# A helical minibinder against a Nocardioides SnoaL-like protein

A glycine, with no side chain to cover it, lies among leucines, a valine and a phenylalanine on the β-strands of the target, a SnoaL-like domain-containing protein from Nocardioides. Two arginines flank this greasy patch. All structures and binding effects here are inferred by computation, not observed.

Target sequence: MVLTLLLGSLAACSGDSGDEEPETPDNDSGKAAAIETTTKVATVRGRLRPPQRRALVSAVTPVVDGWIDAAHVAGEWPRSIGKEAWAGFTPDAAALAAKDRALTSAAEISEQVDSVTATRRVVRYDVLAAGGRARGVTARVVLDYDTTGEVEKAVQVRGRLLLTPTEDGWKIFGFDLTEGER

Starting binder, 68 residues: SKEEFIKKLDELIDELLSEIEDEELKEEIKDLAEFKLSAVPIHDGVTFDEKTEKKSKKIIKDVIKEFE

Predicted complex (target, then binder):
Amino acid sequence: MVLTLLLGSLAACSGDSGDEEPETPDNDSGKAAAIETTTKVATVRGRLRPPQRRALVSAVTPVVDGWIDAAHVAGEWPRSIGKEAWAGFTPDAAALAAKDRALTSAAEISEQVDSVTATRRVVRYDVLAAGGRARGVTARVVLDYDTTGEVEKAVQVRGRLLLTPTEDGWKIFGFDLTEGER
Amino acid sequence: SKEEFIKKLDELIDELLSEIEDEELKEEIKDLAEFKLSAVPIHDGVTFDEKTEKKSKKIIKDVIKEFE
């Protein structure tokens, strides 16, 4: 019973299945579309040693991915874009992003597409370190995705997300984005 | 104007950091302050009003405090 998670799941050895599926979580391809984000630390201002650089990437990439996924590529389509798209933002930045939702999410087309497939997810990090710690990160994002349905587009989102550590982990506090058809 | 706004921000940073003698520390503080302030939208119609100055001062002072 208890080791549920563990033993049953191990059969997933690879499959990462939990136990005997209690209820269906058929998470299908709409979620993040199956490609992984390619990341690179492009620059470091100040001193940050390699283990700290790796820890930084592990800490900030989920925040960036959370936005890419919730705002653009994951989930069942058609759908609306709700406030969860900006859950990784500070409160003030989330309010600004929601006011500019056409630039910060797929909201203009999200109810007119049947599928969204990410075809490129690249993030380059510029790191500001002081005192041996990362103090700020600029994430330079390129996201390409294709849609089907009433709207069939090849979309590119590019720009910068500004991240800072907070009591609740790393958060996006600023952004400068463009979106267009590629 | 955008240029006037940026100049006033730079002047404010320099003023608040003026008593810091350690040049390396001063540069680190200035770098982080500029980073945090870069999220403030700056466009041609923007002005550096009293409200913006107070918000900017708070950000800069909070950054200084991080290095204590």

The binder's second helix lays Leu32, Phe35 and Ala39 on the patch. Its Glu27 and Asp31 pair with target Arg45, Glu28 touches target Ala130, and Lys36 hydrogen-bonds to target Thr164. From the third helix, Glu66 pairs with target Arg135 and Phe67 rests on Ala130. Each round modifies the parent sequence, the best design up to that point.

## The central patch and its rim

Round 1 puts alanine in place of Phe35 and glutamine in place of Glu66, and is predicted to be strongly deleterious. No reliable pose emerges. The parent's ring contacts target Leu128, Gly136, Val137, Leu162, Leu163 and Phe173, a span that a methyl group cannot cover. Glutamine also lacks the charge that pairs with Arg135, so either loss could matter.

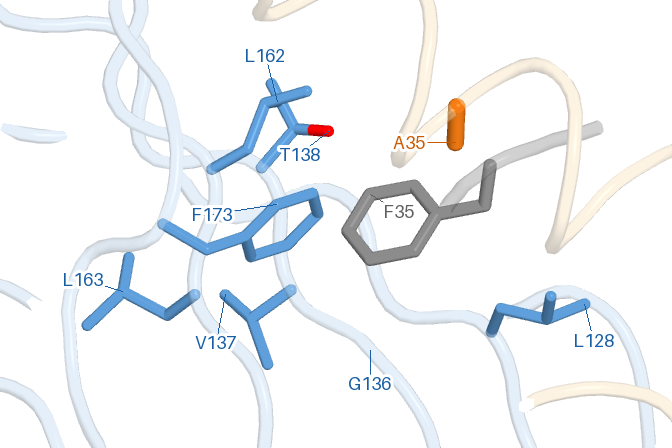
Alanine (orange) in place of Phe35 (gray), with target residues in blue, including Leu128, Gly136 and Phe173. These views use one predicted model apiece and draw its polar contacts as dashes; some don't hold up in repeat predictions, and the text doesn't count them.

With tyrosine in place of Glu28 and aspartate in place of Lys36, round 2 scores far below the parent and cannot be docked with confidence. Tyrosine brings bulk to the contact with target Ala130, while aspartate shortens and reverses the charge of the side chain that reaches target Thr164.

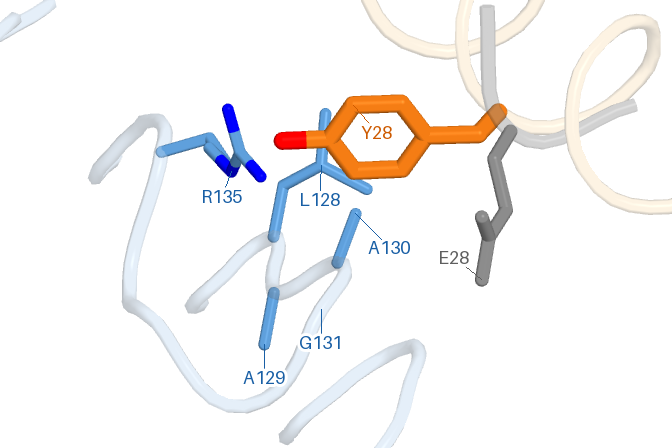
Tyrosine in place of Glu28, overlaid on the parent's pose near target Ala129, Ala130 and Gly131.

## Around the far end of the second helix

Round 3 has lysine in place of Val46 and isoleucine in place of Thr52, and the modelled interface improves. Neither position holds a steady contact before or after. However, binder Ile42 now lies against target Asp176, and binder His43 meets target Leu96 and hydrogen-bonds to the backbone of Phe175. The replacements may help indirectly by settling this end of the helix. This design becomes the parent.

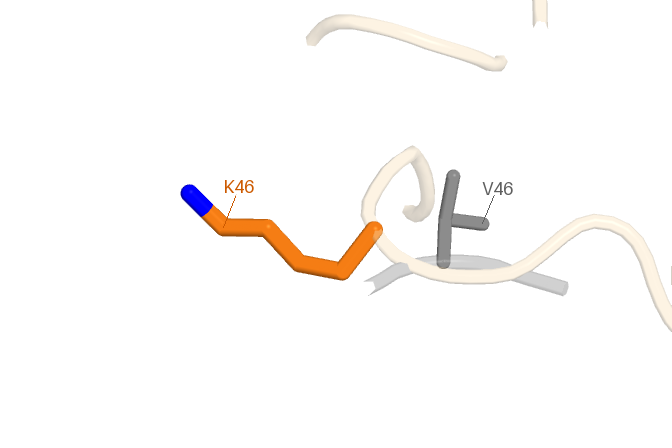
Lysine in place of Val46, with no target residue near enough to draw.

Round 4, with phenylalanine in place of Ala39, histidine in place of Ile42 and tryptophan in place of Phe67, is expected to be a much weaker binder. The pose changes. Phe39 extends beyond target Phe173 to Gly136, Val137 and Leu162, which Phe35 occupies in the parent. His42 makes a backbone hydrogen bond with Asp176, and Trp67 leaves Arg135 for target Arg45, Gly46, Leu128 and Ala129. The larger rings may force a poorer seating despite these new contacts.

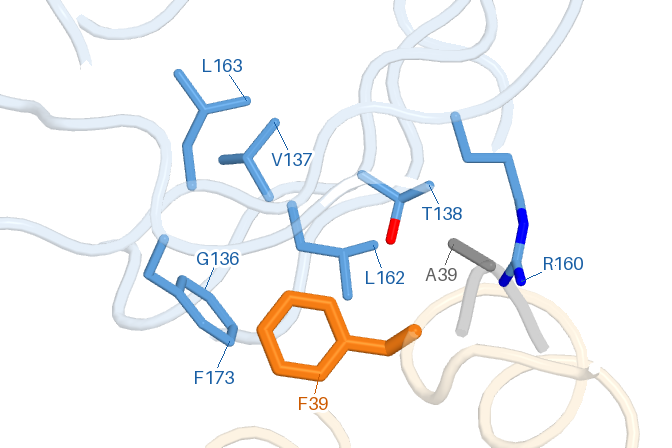
Phenylalanine in place of Ala39 near target Gly136, Leu162 and Phe173, with the parent overlaid on the new pose.

Serine in place of Glu28, glutamine in place of Leu32 and tryptophan in place of His43 are predicted to destabilize the complex severely in round 5. Ser28 lets go of target Ala130, and polar Gln32 keeps Arg135 but loses greasy Leu128. Trp43 retains Leu96 without the packing or hydrogen bond at Phe175, and binder Ile42 slips off Asp176. The interface thins at both ends.

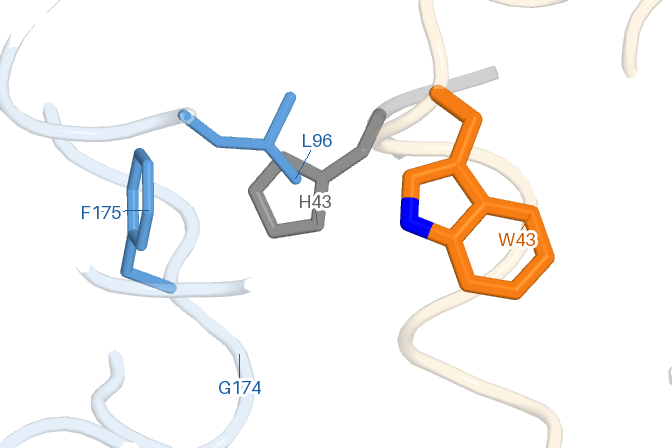
Tryptophan in place of His43, beside target Leu96, Gly174 and Phe175.

## The hydrophobic center and its charged neighbors

Round 6 combines tryptophan in place of Leu32, methionine in place of Phe35 and glutamate in place of Phe67, and scores far below the parent. No dependable pose is found. Tryptophan may crowd target Leu128 and Arg135, methionine offers the patch no flat ring, and glutamate brings charge to the nonpolar contact with Ala130.

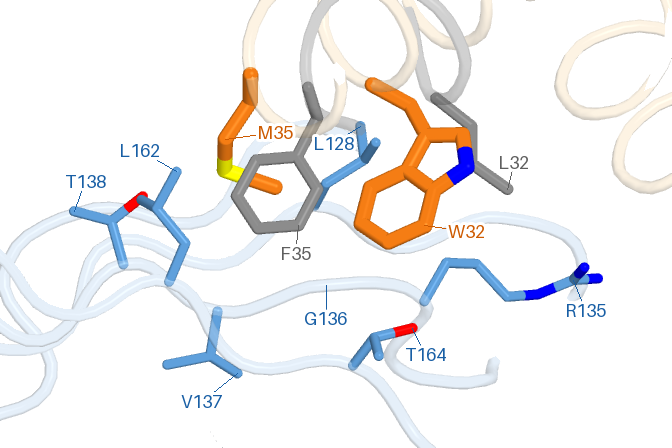
Methionine in place of Phe35 and tryptophan in place of Leu32, near target Leu128, Arg135 and Leu162.

In round 7, threonine in place of Glu28, glutamine in place of Asp31 and isoleucine in place of Phe35 are predicted to be highly deleterious. The binder's placement is again uncertain. Glutamine cannot reproduce the salt bridge to target Arg45, and branched isoleucine, though hydrophobic, probably lacks the ring's reach.

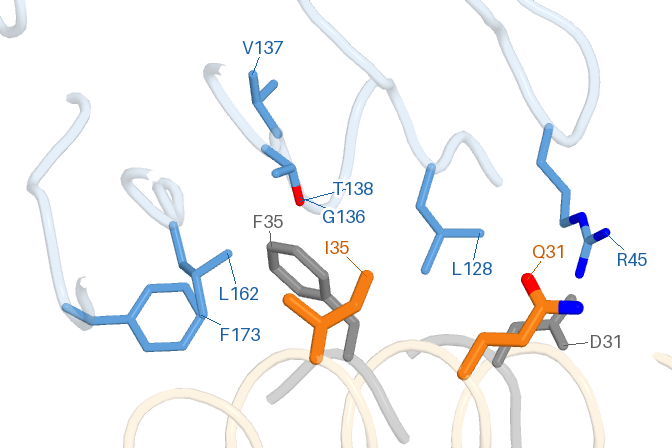
Isoleucine in place of Phe35 and glutamine in place of Asp31, near target Arg45, Leu128 and Phe173.

A much weaker binder is expected from round 8, with valine in place of Lys36, glutamine in place of Ile42 and tryptophan in place of Glu66. There is no trustworthy pose to inspect. Valine cannot hydrogen-bond to target Thr164 through its side chain, tryptophan cannot form a salt bridge with Arg135, and glutamine alters the packing at Asp176.

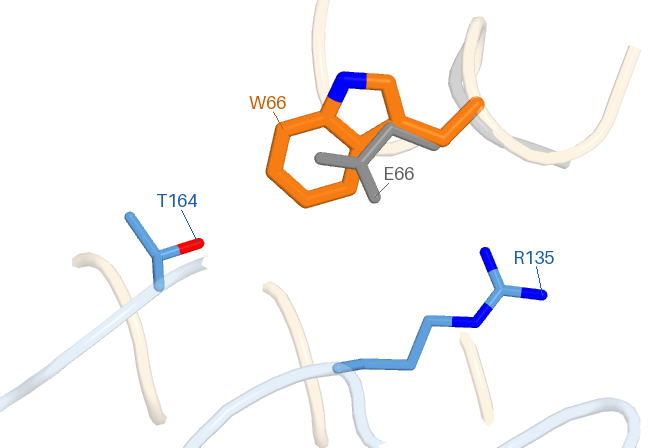
Tryptophan in place of Glu66, overlaid on the parent's pose near target Arg135 and Thr164.

Round 9 tries aspartate in place of Glu28, tyrosine in place of Phe35 and leucine in place of His43, and the modelled interface deteriorates. Asp28 keeps target Ala130. Tyr35 preserves much of the ring packing and hydrogen-bonds to the backbones of Val137 and Leu163, while binder Lys36 gains Phe173. But Leu43 holds no steady contact and binder Asp31 leaves Leu128, so the cost need not come from tyrosine.

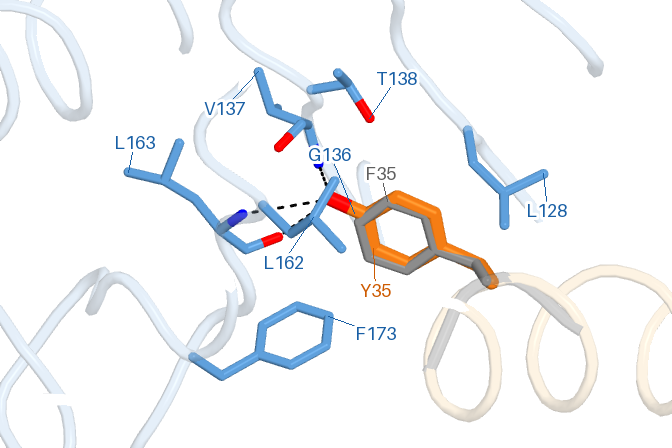
Tyrosine in place of Phe35, among target Gly136, Val137, Leu163 and Phe173.

## The margins and the supporting helices

Valine in place of Glu28 and histidine in place of Ile42 leave round 10 scoring far below the parent. Val28 only grazes target Ala130, and His42 has no lasting contact with Asp176. Binder Glu27 also loses Arg45, and Phe35 loses Leu128 and Leu163, suggesting that changes at the margins can loosen the center.

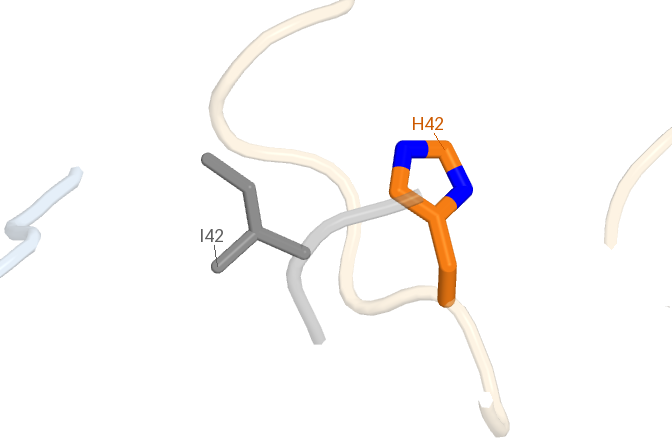
Histidine in place of Ile42, with the parent overlaid on the new pose and no target residue close enough to draw.

Round 11 brings glutamate in place of Asp10, aspartate in place of Glu11 and leucine in place of Pro41, and is predicted to be strongly beneficial. None of these positions steadily touches the target, so contacts do not explain the gain. Proline lacks the amide hydrogen that helices use, and leucine might steady the helix just before Ile42 and His43, but its effect is not isolated. All three replacements enter the parent sequence.

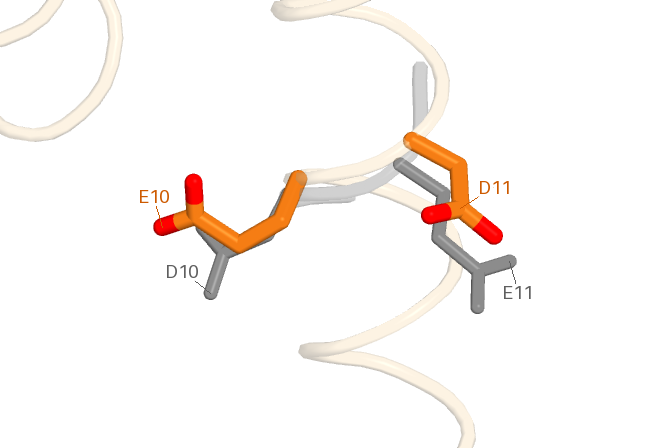
Glutamate in place of Asp10 and aspartate in place of Glu11, with no target residue within drawing range.

## Ring positions over the strands

With tyrosine in place of Glu28, tryptophan in place of Phe35 and phenylalanine in place of Ala39, the modelled interface deteriorates sharply in round 12. Tyr28 adds packing and a backbone hydrogen bond at target Ala129, Trp35 hydrogen-bonds to Thr138, and Phe39 reaches Leu96 and Gly174. Yet position 35 loses Leu163 and binder Asp31 loses Leu128. The added bulk may prevent the helix from lying snugly.

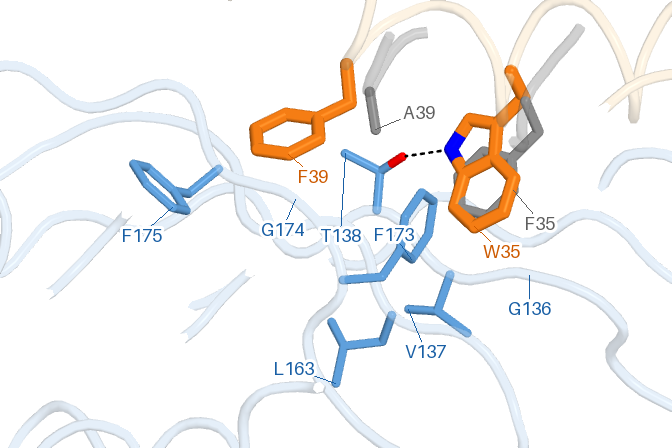
Tryptophan in place of Phe35 and phenylalanine in place of Ala39, near target Thr138, Phe173 and Gly174.

Round 13 sets histidine in place of Phe35, leucine in place of His43 and tyrosine in place of Glu66, and is predicted to destabilize the complex greatly. The smaller, polar His35 hydrogen-bonds to the backbone of target Leu163 but misses Leu128. Leu43 packs against Leu96 and Phe175 without histidine's hydrogen bond. Tyr66 trades the Arg135 salt bridge for a brush with target Pro165, and binder Phe67 also leaves Arg135.

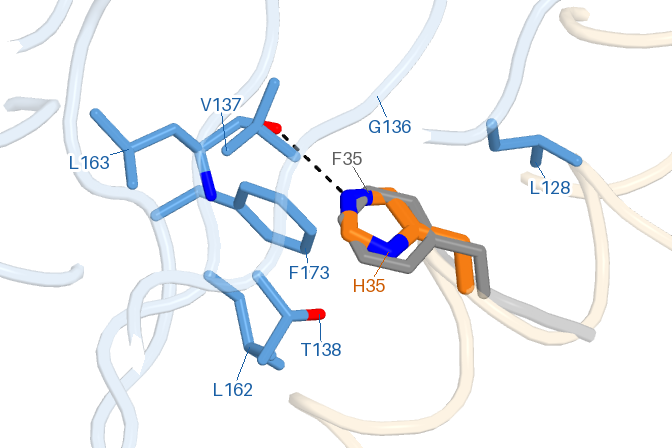
Histidine in place of Phe35, among target Leu128, Val137, Leu163 and Phe173.

## Positions away from the target

Threonine in place of Leu25, arginine in place of Lys26 and lysine in place of Glu53 are predicted to be neutral in round 14. None makes steady contact, old or new. The salt bridge from binder Glu27 to target Arg45 disappears without evident cost. The parent is retained.

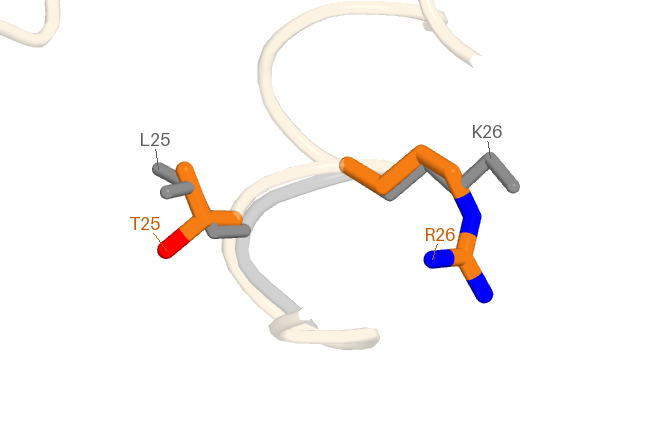
Threonine in place of Leu25 and arginine in place of Lys26, with the parent overlaid on the new pose and no target residue near enough to draw.

Round 15, with lysine in place of Glu21, arginine in place of Glu34 and glutamate in place of Asp44, scores about level with the parent and is not adopted. These positions also stay clear of the target. Binder Glu27 again releases Arg45, which suggests that this pairing is dispensable.

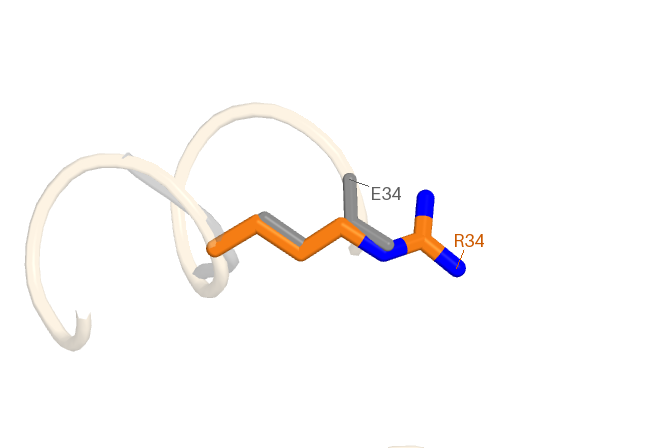
Arginine in place of Glu34, with no target residue close enough to show.

## Side-chain size along the contact face

Leucine in place of Phe35 and tryptophan in place of Phe67 make round 16 a weaker binder in prediction. Leu35 keeps target Leu128 and Gly136 but no longer reaches Val137, Leu162, Leu163 or Phe173. Trp67 merely skims Ala130 and Arg135. Hydrophobicity alone seems insufficient without a matching shape.

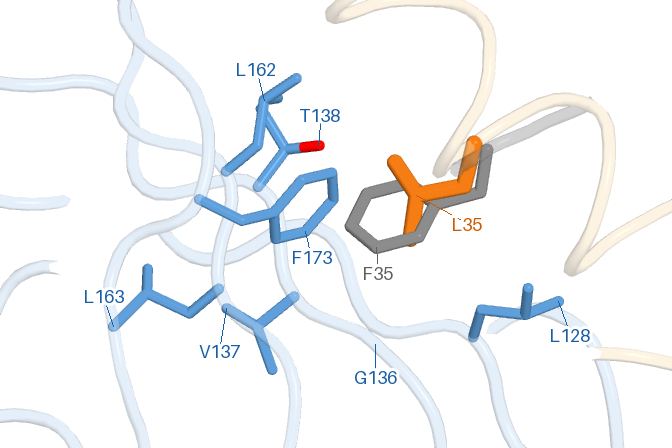
Leucine in place of Phe35, near target Leu128, Gly136, Leu162 and Phe173.

Round 17 places tryptophan in place of Lys36 and tyrosine in place of Ala39, and scores far below the parent, with no convincing pose. It removes the lysine that bonds to target Thr164 and puts a ring where a methyl group meets Phe173. Crowding is a plausible cause.

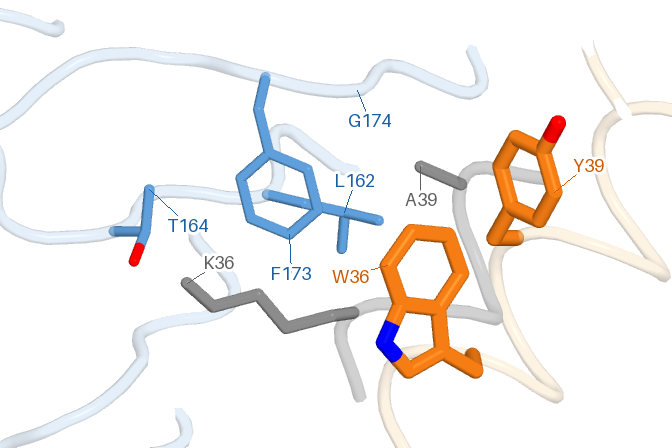
Tyrosine in place of Ala39 and tryptophan in place of Lys36, overlaid on the parent's pose near target Thr164 and Phe173.

## What the target asks of a binder

The best design is that of round 11, which carries Glu10, Asp11, Leu41, Lys46 and Ile52. It scores far above the start and has a confidently modelled interface.

Final sequence: SKEEFIKKLEDLIDELLSEIEDEELKEEIKDLAEFKLSAVLIHDGKTFDEKIEKKSKKIIKDVIKEFE

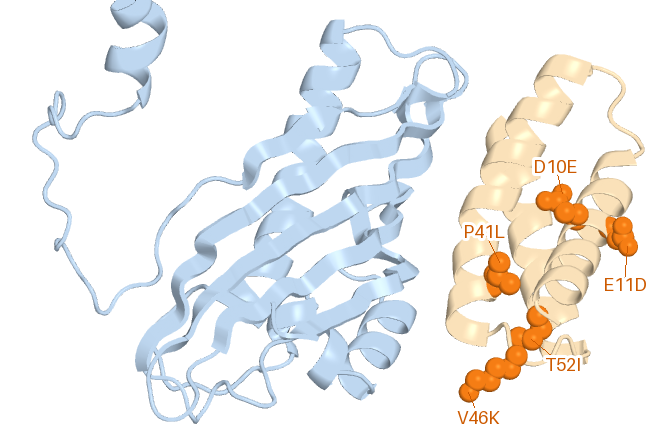
The final complex, with the target pale blue, the binder pale orange and side chains that differ from the start as orange spheres.

Every round combines replacements, so individual preferences remain inferences. The predictions favor phenylalanine at binder position 35, spanning the patch around target Gly136, with leucine at 32 and a small alanine at 39 against target Phe173. Around this core, they favor acids at 31 and 66 for target Arg45 and Arg135, lysine at 36 for Thr164, and Glu28 and Phe67 against Ala130. Binder Ile42 and His43 extend the interface to target Asp176, Leu96 and the backbone of Phe175.

The predictions disfavor rings at 39, departures from phenylalanine at 35, and added bulk or hydrogen bonds that cost existing packing. Both predicted gains come from positions without steady target contact, favoring designs that keep this contact face and refine the scaffold behind it.